The surface this antibody covers is a hydrophobic patch of strand, loop and helix residues, bordered by many acidic side chains and a few basic ones. It belongs to a DUF3297 family protein from an unclassified Variovorax, and the sequence may be just one domain of it.

Target: MNDSTTRPDLPDHLSIDPRSAHHVAAVFEHDIGIRFNGKDRADVEEYCVSEGWIKVPAGKTLDRKGKPLMLKLKGKVEAFYR

Starting antibody Fv: VH: QVQLVQSGAEVKKPGSSVKVSCKASGGFSYSEAISWVRQAPGQGLEWMGGIIPLIDTTNYAQKFQGRVTITADESTSTAYMELSSLRSEDTAVYYCARAEPRMRPKGGAYDDGLEIWGQGTTVTVSS VL: QSALTQPASVSASPGQSITISCTGTSSDIGNRNDVSWYQQHPGKAPKLLIFDVKRRPSGVSHRFSGSKSGNTASLTISGLQAEDEADYYCSSANSGGTWVFGTGTKVTVL

Every structure and every effect on binding here is a computer prediction, not a measurement. Heavy and light chain residues carry the prefixes H: and L:, target residues have no prefix, and numbering runs sequentially along each chain.

At the start, CDR-H3 sets H:Met103 among Leu14, Ile16, Ile32, Ile34, Val44 and Tyr47, while CDR-H1 meets the stretch from Lys39 to Asp43. Each mutant is compared with its parent, the best design so far.

What happens with asparagine in place of H:Asp111 in CDR-H3 and tyrosine in place of L:Arg32 in CDR-L1, where neither charged residue steadily touches the target? The pair is predicted to be harmful, so the parent stays. The mutant cannot be placed reliably on the target, and the contacts do not explain why.

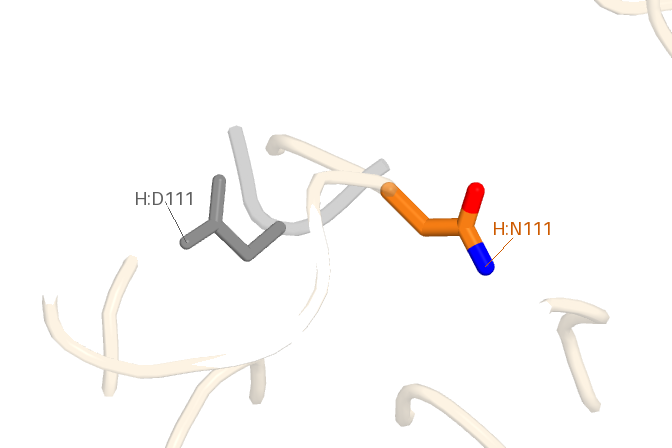
Asparagine in place of H:Asp111, with no target residue near enough to draw; close-ups show old side chains in gray, new ones in orange and target residues in blue. Here and below, any dashes link polar atoms that lie close in one sampled model; the text follows the consensus of the predictions, so the two can differ.

H:Glu100 in CDR-H3 forms a salt bridge with Arg82, and L:Arg55 in CDR-L2 forms one with Asp31. What about arginine in place of H:Glu100, leucine in place of L:Arg55 and tyrosine in place of L:Arg32? This mutant is expected to be a stronger binder and becomes the parent. H:Arg100 still lies against Arg82, L:Leu55 rests on Glu29, and L:Tyr32 makes no lasting contact. The two salt bridges appear dispensable in this combination, though no single change can take the credit.

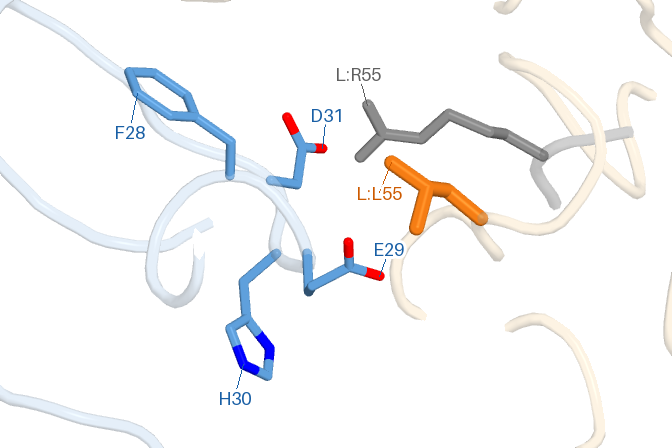
Leucine in place of L:Arg55, with Phe28, Glu29, His30 and Asp31.

How does the design fare with histidine in place of L:Phe51, a framework residue lying against Asp31, and arginine in place of L:Leu55, which touches Glu29? It is expected to be a much weaker binder, and no dependable binding arrangement emerges. This edge of the site may prefer nonpolar packing despite its acidic residues.

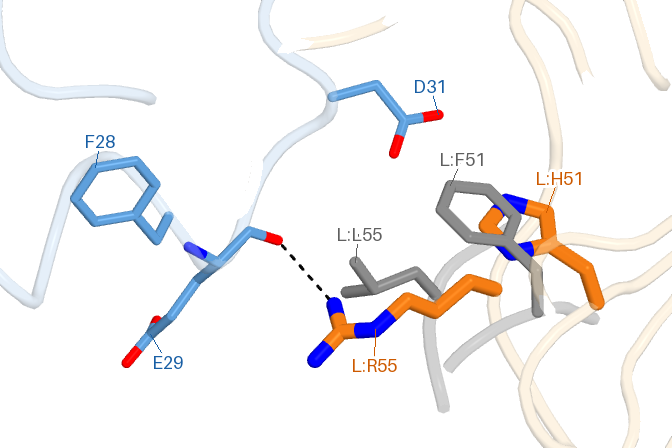
Arginine in place of L:Leu55 and histidine in place of L:Phe51, with Phe28, Glu29 and Asp31.

H:Met103 fills the hydrophobic patch and shares a backbone hydrogen bond with Ile32, H:Arg100 touches Arg82, and H:Lys106, also in CDR-H3, has no steady partner. What follows from proline in place of H:Met103, glutamate in place of H:Arg100 and serine in place of H:Lys106? The set is predicted to be very harmful, leaving the antibody's position uncertain. Proline lacks both methionine's reach and a backbone NH, which could cost packing and backbone pairing together.

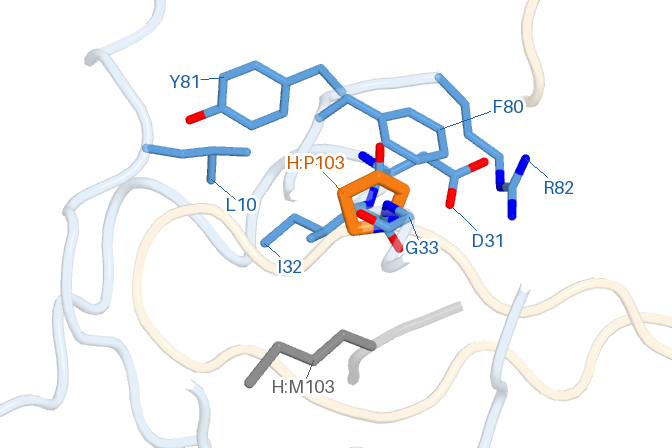
Proline in place of H:Met103, laid onto the parent's pose, with Asp31, Ile32, Phe80 and Arg82.

H:Pro101 touches Asp40 and Ala42, and its backbone hydrogen-bonds to Arg82, while H:Pro105 rests on Phe28. How does CDR-H3 respond to isoleucine in place of H:Pro101 and methionine in place of H:Pro105? A far weaker binder is expected, with no trustworthy model of its contacts. Prolines restrict the backbone, so losing both may loosen the loop around H:Met103.

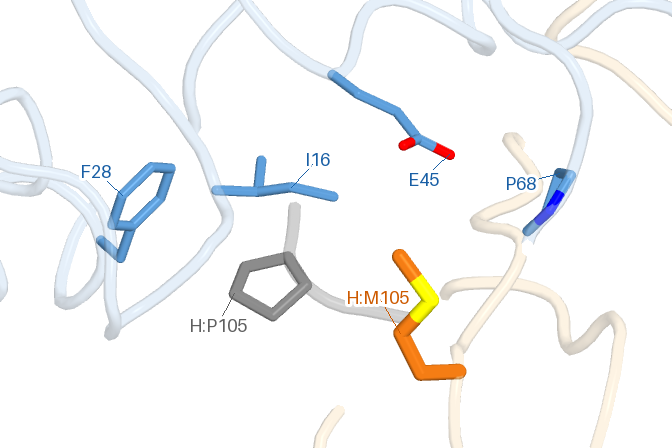
Methionine in place of H:Pro105, laid onto the parent's pose, with Ile16, Phe28, Glu45 and Pro68.

H:Arg102 forms a salt bridge with Asp31, whereas H:Ser29 in CDR-H1 has no regular contact. What comes of phenylalanine in place of H:Arg102, leucine in place of H:Ser29 and valine in place of H:Pro105, the partner of Phe28? These changes are predicted to be strongly harmful, and the complex is poorly defined. Phenylalanine cannot pair with an acid, although the missing proline may matter too.

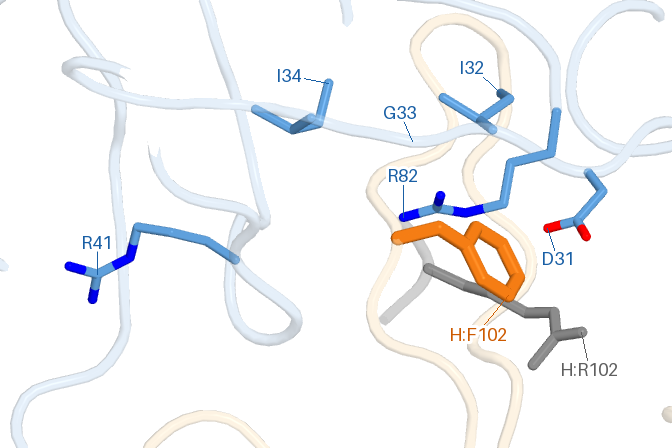
Phenylalanine in place of H:Arg102, laid onto the parent's pose, with Asp31, Ile32, Arg41 and Arg82.

H:Thr57 in CDR-H2 touches Lys60. What is the effect of tryptophan in place of H:Thr57, histidine in place of H:Pro101 beside Asp40 and Ala42, and phenylalanine in place of the unengaged H:Lys106? The mutant is expected to be a much weaker binder. It finds no convincing fit, perhaps because the bulky rings crowd the interface or reshape CDR-H3.

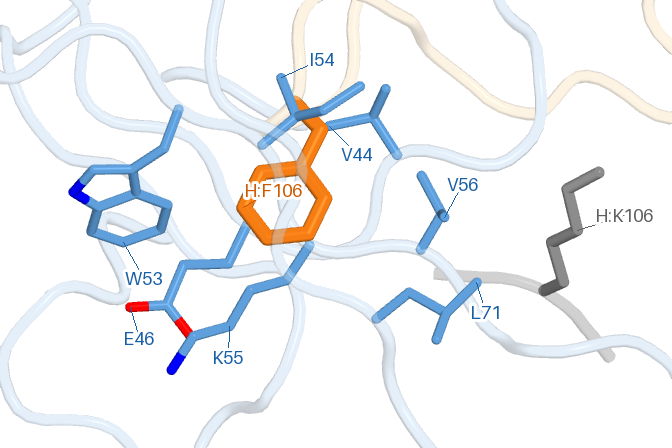
Phenylalanine in place of H:Lys106, laid onto the parent's pose, with Val44, Glu46, Trp53 and Lys55.

And phenylalanine in place of H:Pro101, serine in place of H:Arg102 and arginine in place of H:Lys106, where the first two residues meet Ala42 and Asp31 respectively? This combination is predicted to be very harmful, and its contacts cannot be read with confidence. Arginine preserves the lysine's charge, so suspicion falls more on the lost proline and salt bridge.

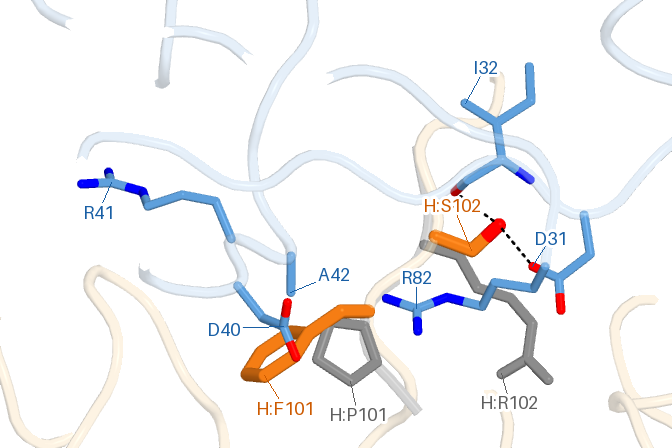
Phenylalanine in place of H:Pro101 and serine in place of H:Arg102, with Asp31, Asp40, Ala42 and Arg82.

What about glutamate in place of H:Arg100, leucine in place of H:Pro101 and serine in place of H:Met103, residues that touch Arg82, the Asp40 loop and the hydrophobic patch in turn? The result is expected to be a far weaker binder, without a settled position on the target. Small, polar serine would probably leave the patch uncovered, though its effect is not isolated.

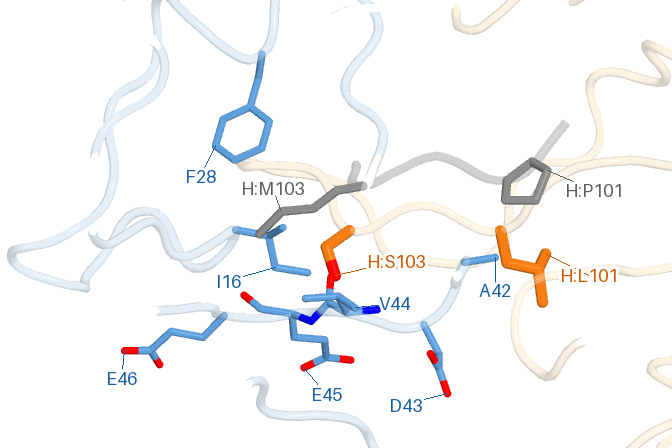
Serine in place of H:Met103 and leucine in place of H:Pro101, laid onto the parent's pose, with Ile16, Phe28, Ala42 and Val44.

H:Pro53 in CDR-H2 makes no steady target contact, nor do L:Gly96 and L:Trp99 in CDR-L3. What happens with leucine in place of H:Pro53, tyrosine in place of L:Gly96 and threonine in place of L:Trp99? The trio is predicted to be very helpful, and this mutant becomes the parent. None of the new residues engages the target, but H:Lys106 gains a salt bridge with Asp17 and packing against Asp17 and Pro18, while H:Met103 loses a contact with Ser15. The benefit may be indirect, arising from how the loops sit.

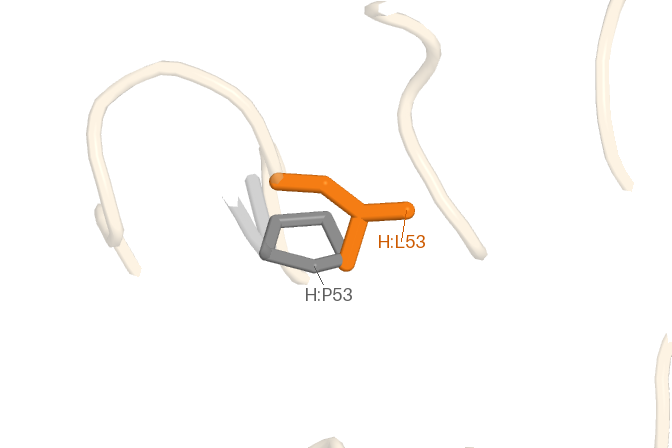
Leucine in place of H:Pro53, with no target residue near enough to draw.

In CDR-H1, H:Tyr30 now grazes Asp40, and H:Ser31 touches Ala42 and hydrogen-bonds to Asp43, while in CDR-H3 H:Arg102 still pairs with Asp31. How do lysine in place of H:Tyr30, asparagine in place of H:Ser31 and lysine in place of H:Arg102 fare? Together they are predicted to be severely harmful, yielding no reliable complex. Keeping polarity or charge may not suffice where side-chain length and shape set the geometry.

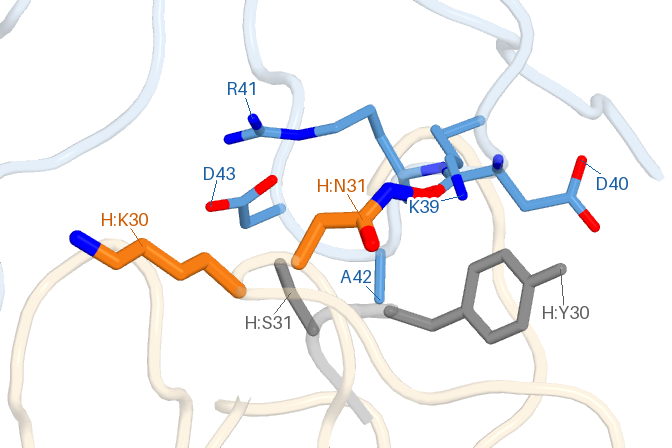
Asparagine in place of H:Ser31 and lysine in place of H:Tyr30, with Lys39 through Asp43.

What results from phenylalanine in place of H:Leu54, which touches Asp43 from CDR-H2, and asparagine in place of H:Asp111, which has no steady partner? A stronger binder is expected, and both changes pass into the parent. Neither new residue holds a target contact. H:Ile55 leaves Gly59, H:Arg100 stops packing against Arg82, and L:Lys54 loses a salt bridge with Glu29, so the contacts do not explain the gain. Both changes of the first mutant have now appeared in improvements, suggesting that their effects depend on context.

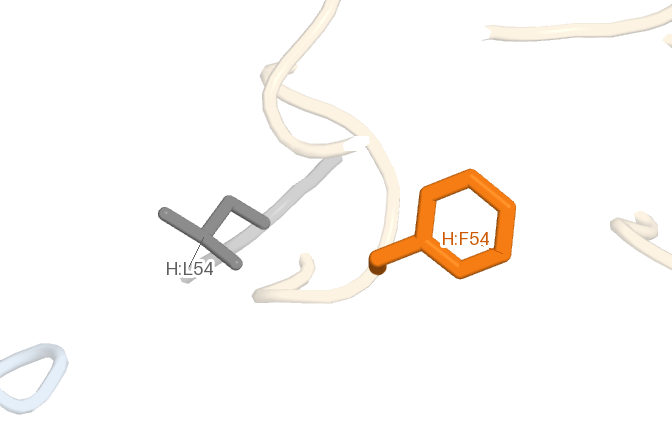
Phenylalanine in place of H:Leu54, with the old binder laid onto the new pose and no target residue near enough to draw.

In this parent, H:Arg100 pairs with Asp31 while near the like charge of Arg82, H:Met103 also reaches Phe28, and H:Tyr110 in CDR-H3 lies against Asp43. What of glutamate in place of H:Arg100, serine in place of H:Met103 and glycine in place of H:Tyr110? The mutant is expected to be a much weaker binder and cannot be positioned with confidence. Glutamate might repel Asp31, and the other changes remove large packing surfaces.

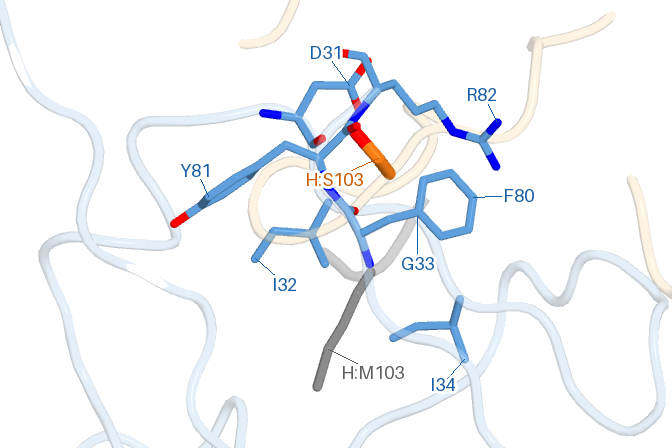
Serine in place of H:Met103, laid onto the parent's pose, with Ile32, Ile34, Phe80 and Arg82.

H:Tyr30 now leans on Arg41 and Asp43, H:Pro105 on Phe28, and L:Leu55 on His30. How does the interface take isoleucine in place of H:Tyr30, phenylalanine in place of H:Pro105 and lysine in place of L:Leu55? The changes are predicted to be highly harmful, with no clear binding mode. Disturbing separate edges of the site at once may be more than it can absorb.

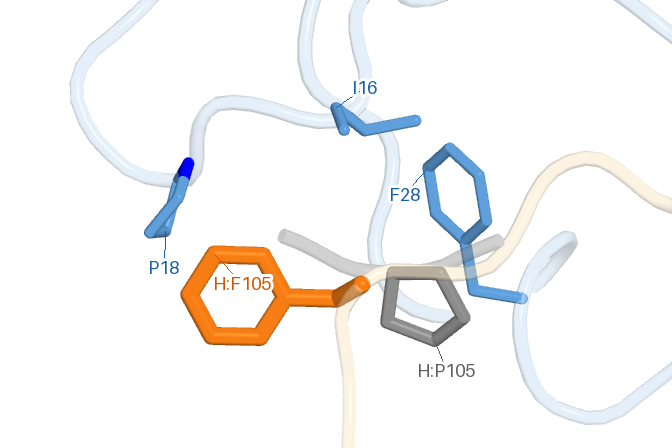
Phenylalanine in place of H:Pro105, with Ile16, Pro18 and Phe28.

What happens with glutamine in place of H:Pro101, serine in place of H:Tyr110 and leucine in place of L:Phe51, whose rings meet the Asp40 loop, Asp43 and Asp31 respectively? A weaker binder is expected. H:Gln101 keeps the Ala42 contact and the backbone hydrogen bond to Arg82 but loses Asp40, and neither H:Ser110 nor L:Leu51 holds a contact. H:Arg100 gains packing against Asp31 and Arg82, while H:Lys106 slips off Ile16 and Pro18. The hydrogen bond evidently does not require proline, so lost packing is the likelier cost.

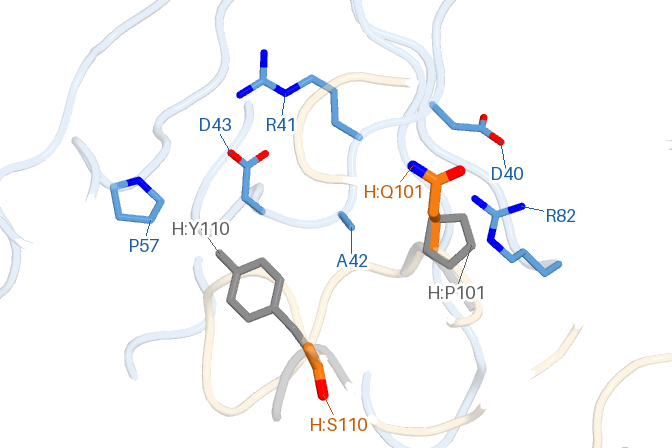
Glutamine in place of H:Pro101 and serine in place of H:Tyr110, with Asp40, Ala42, Asp43 and Arg82.

H:Arg102 only brushes Asp31, Ile32, Arg41 and Ala42 in the parent, while H:Met103 lies in the hydrophobic patch. What about phenylalanine in place of H:Arg102 and isoleucine in place of H:Met103? The pair is predicted to be very harmful, and no credible arrangement is found. Branched isoleucine may fit where flexible methionine does only poorly, or the arginine may matter more than its light contacts suggest.

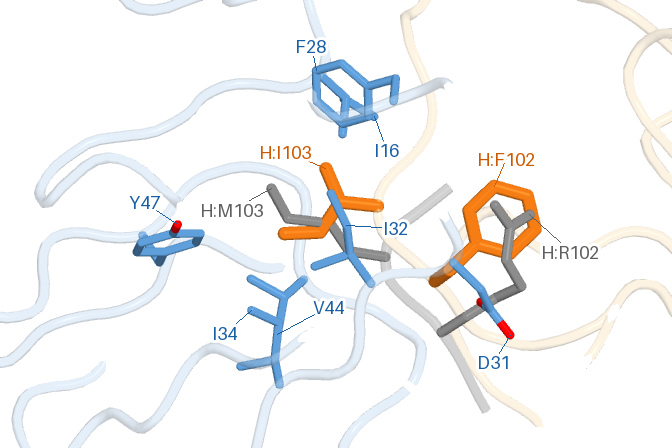
Isoleucine in place of H:Met103 and phenylalanine in place of H:Arg102, with Ile16, Phe28, Asp31, Ile32 and Tyr47.

What follows from alanine in place of H:Met103 in that patch and phenylalanine in place of H:Lys106, which pairs with Asp17 and lies along Ile16 and Pro18? This mutant is expected to be a far weaker binder, so the parent stays. Its placement is uncertain, plausibly because alanine covers little of the patch and phenylalanine offers Asp17 no charge.

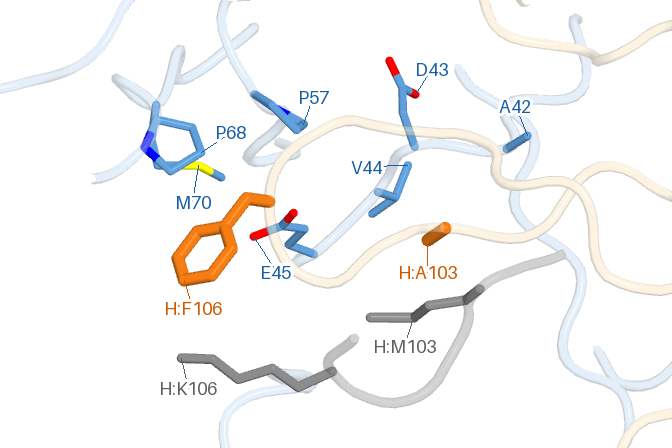
Phenylalanine in place of H:Lys106 and alanine in place of H:Met103, laid onto the parent's pose, with Val44, Glu45, Pro57 and Met70.

The best design overall: VH: QVQLVQSGAEVKKPGSSVKVSCKASGGFSYSEAISWVRQAPGQGLEWMGGIILFIDTTNYAQKFQGRVTITADESTSTAYMELSSLRSEDTAVYYCARARPRMRPKGGAYNDGLEIWGQGTTVTVSS VL: QSALTQPASVSASPGQSITISCTGTSSDIGNYNDVSWYQQHPGKAPKLLIFDVKLRPSGVSHRFSGSKSGNTASLTISGLQAEDEADYYCSSANSYGTTVFGTGTKVTVL

It carries H:Leu53, H:Phe54, H:Arg100, H:Asn111, L:Tyr32, L:Leu55, L:Tyr96 and L:Thr99. It is expected to be a much stronger binder than the starting antibody, with moderate confidence in the modelled interface.

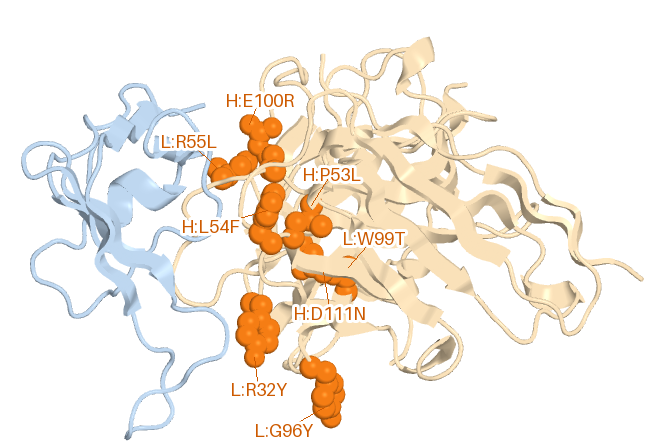
The whole final complex, with the target in pale blue, the binder in pale orange and side chains that differ from the start as orange spheres.

The predictions favor a binder centered on CDR-H3, with a long, flexible, nonpolar H:Met103 in the hydrophobic patch and its backbone paired with Ile32. Around it they favor compact prolines, H:Pro101 against Asp40 and Ala42 and H:Pro105 against Phe28. Positive side chains suit the acidic border, with H:Lys106 at Asp17 and H:Arg100 and H:Arg102 near Asp31. At the edges, the favored design keeps a small hydrogen-bonding H:Ser31 and the rings of H:Tyr30 and H:Tyr110 at Asp43, with nonpolar L:Phe51 and L:Leu55 beside Asp31 and His30.

Combinations that replace the methionine, either proline or H:Arg102 are consistently disfavored, whereas the largest predicted gain comes from positions with no steady target contact. Since every mutant combines changes, each single-residue preference is an inference, but the pattern favors preserving the center of CDR-H3 and varying the residues around it.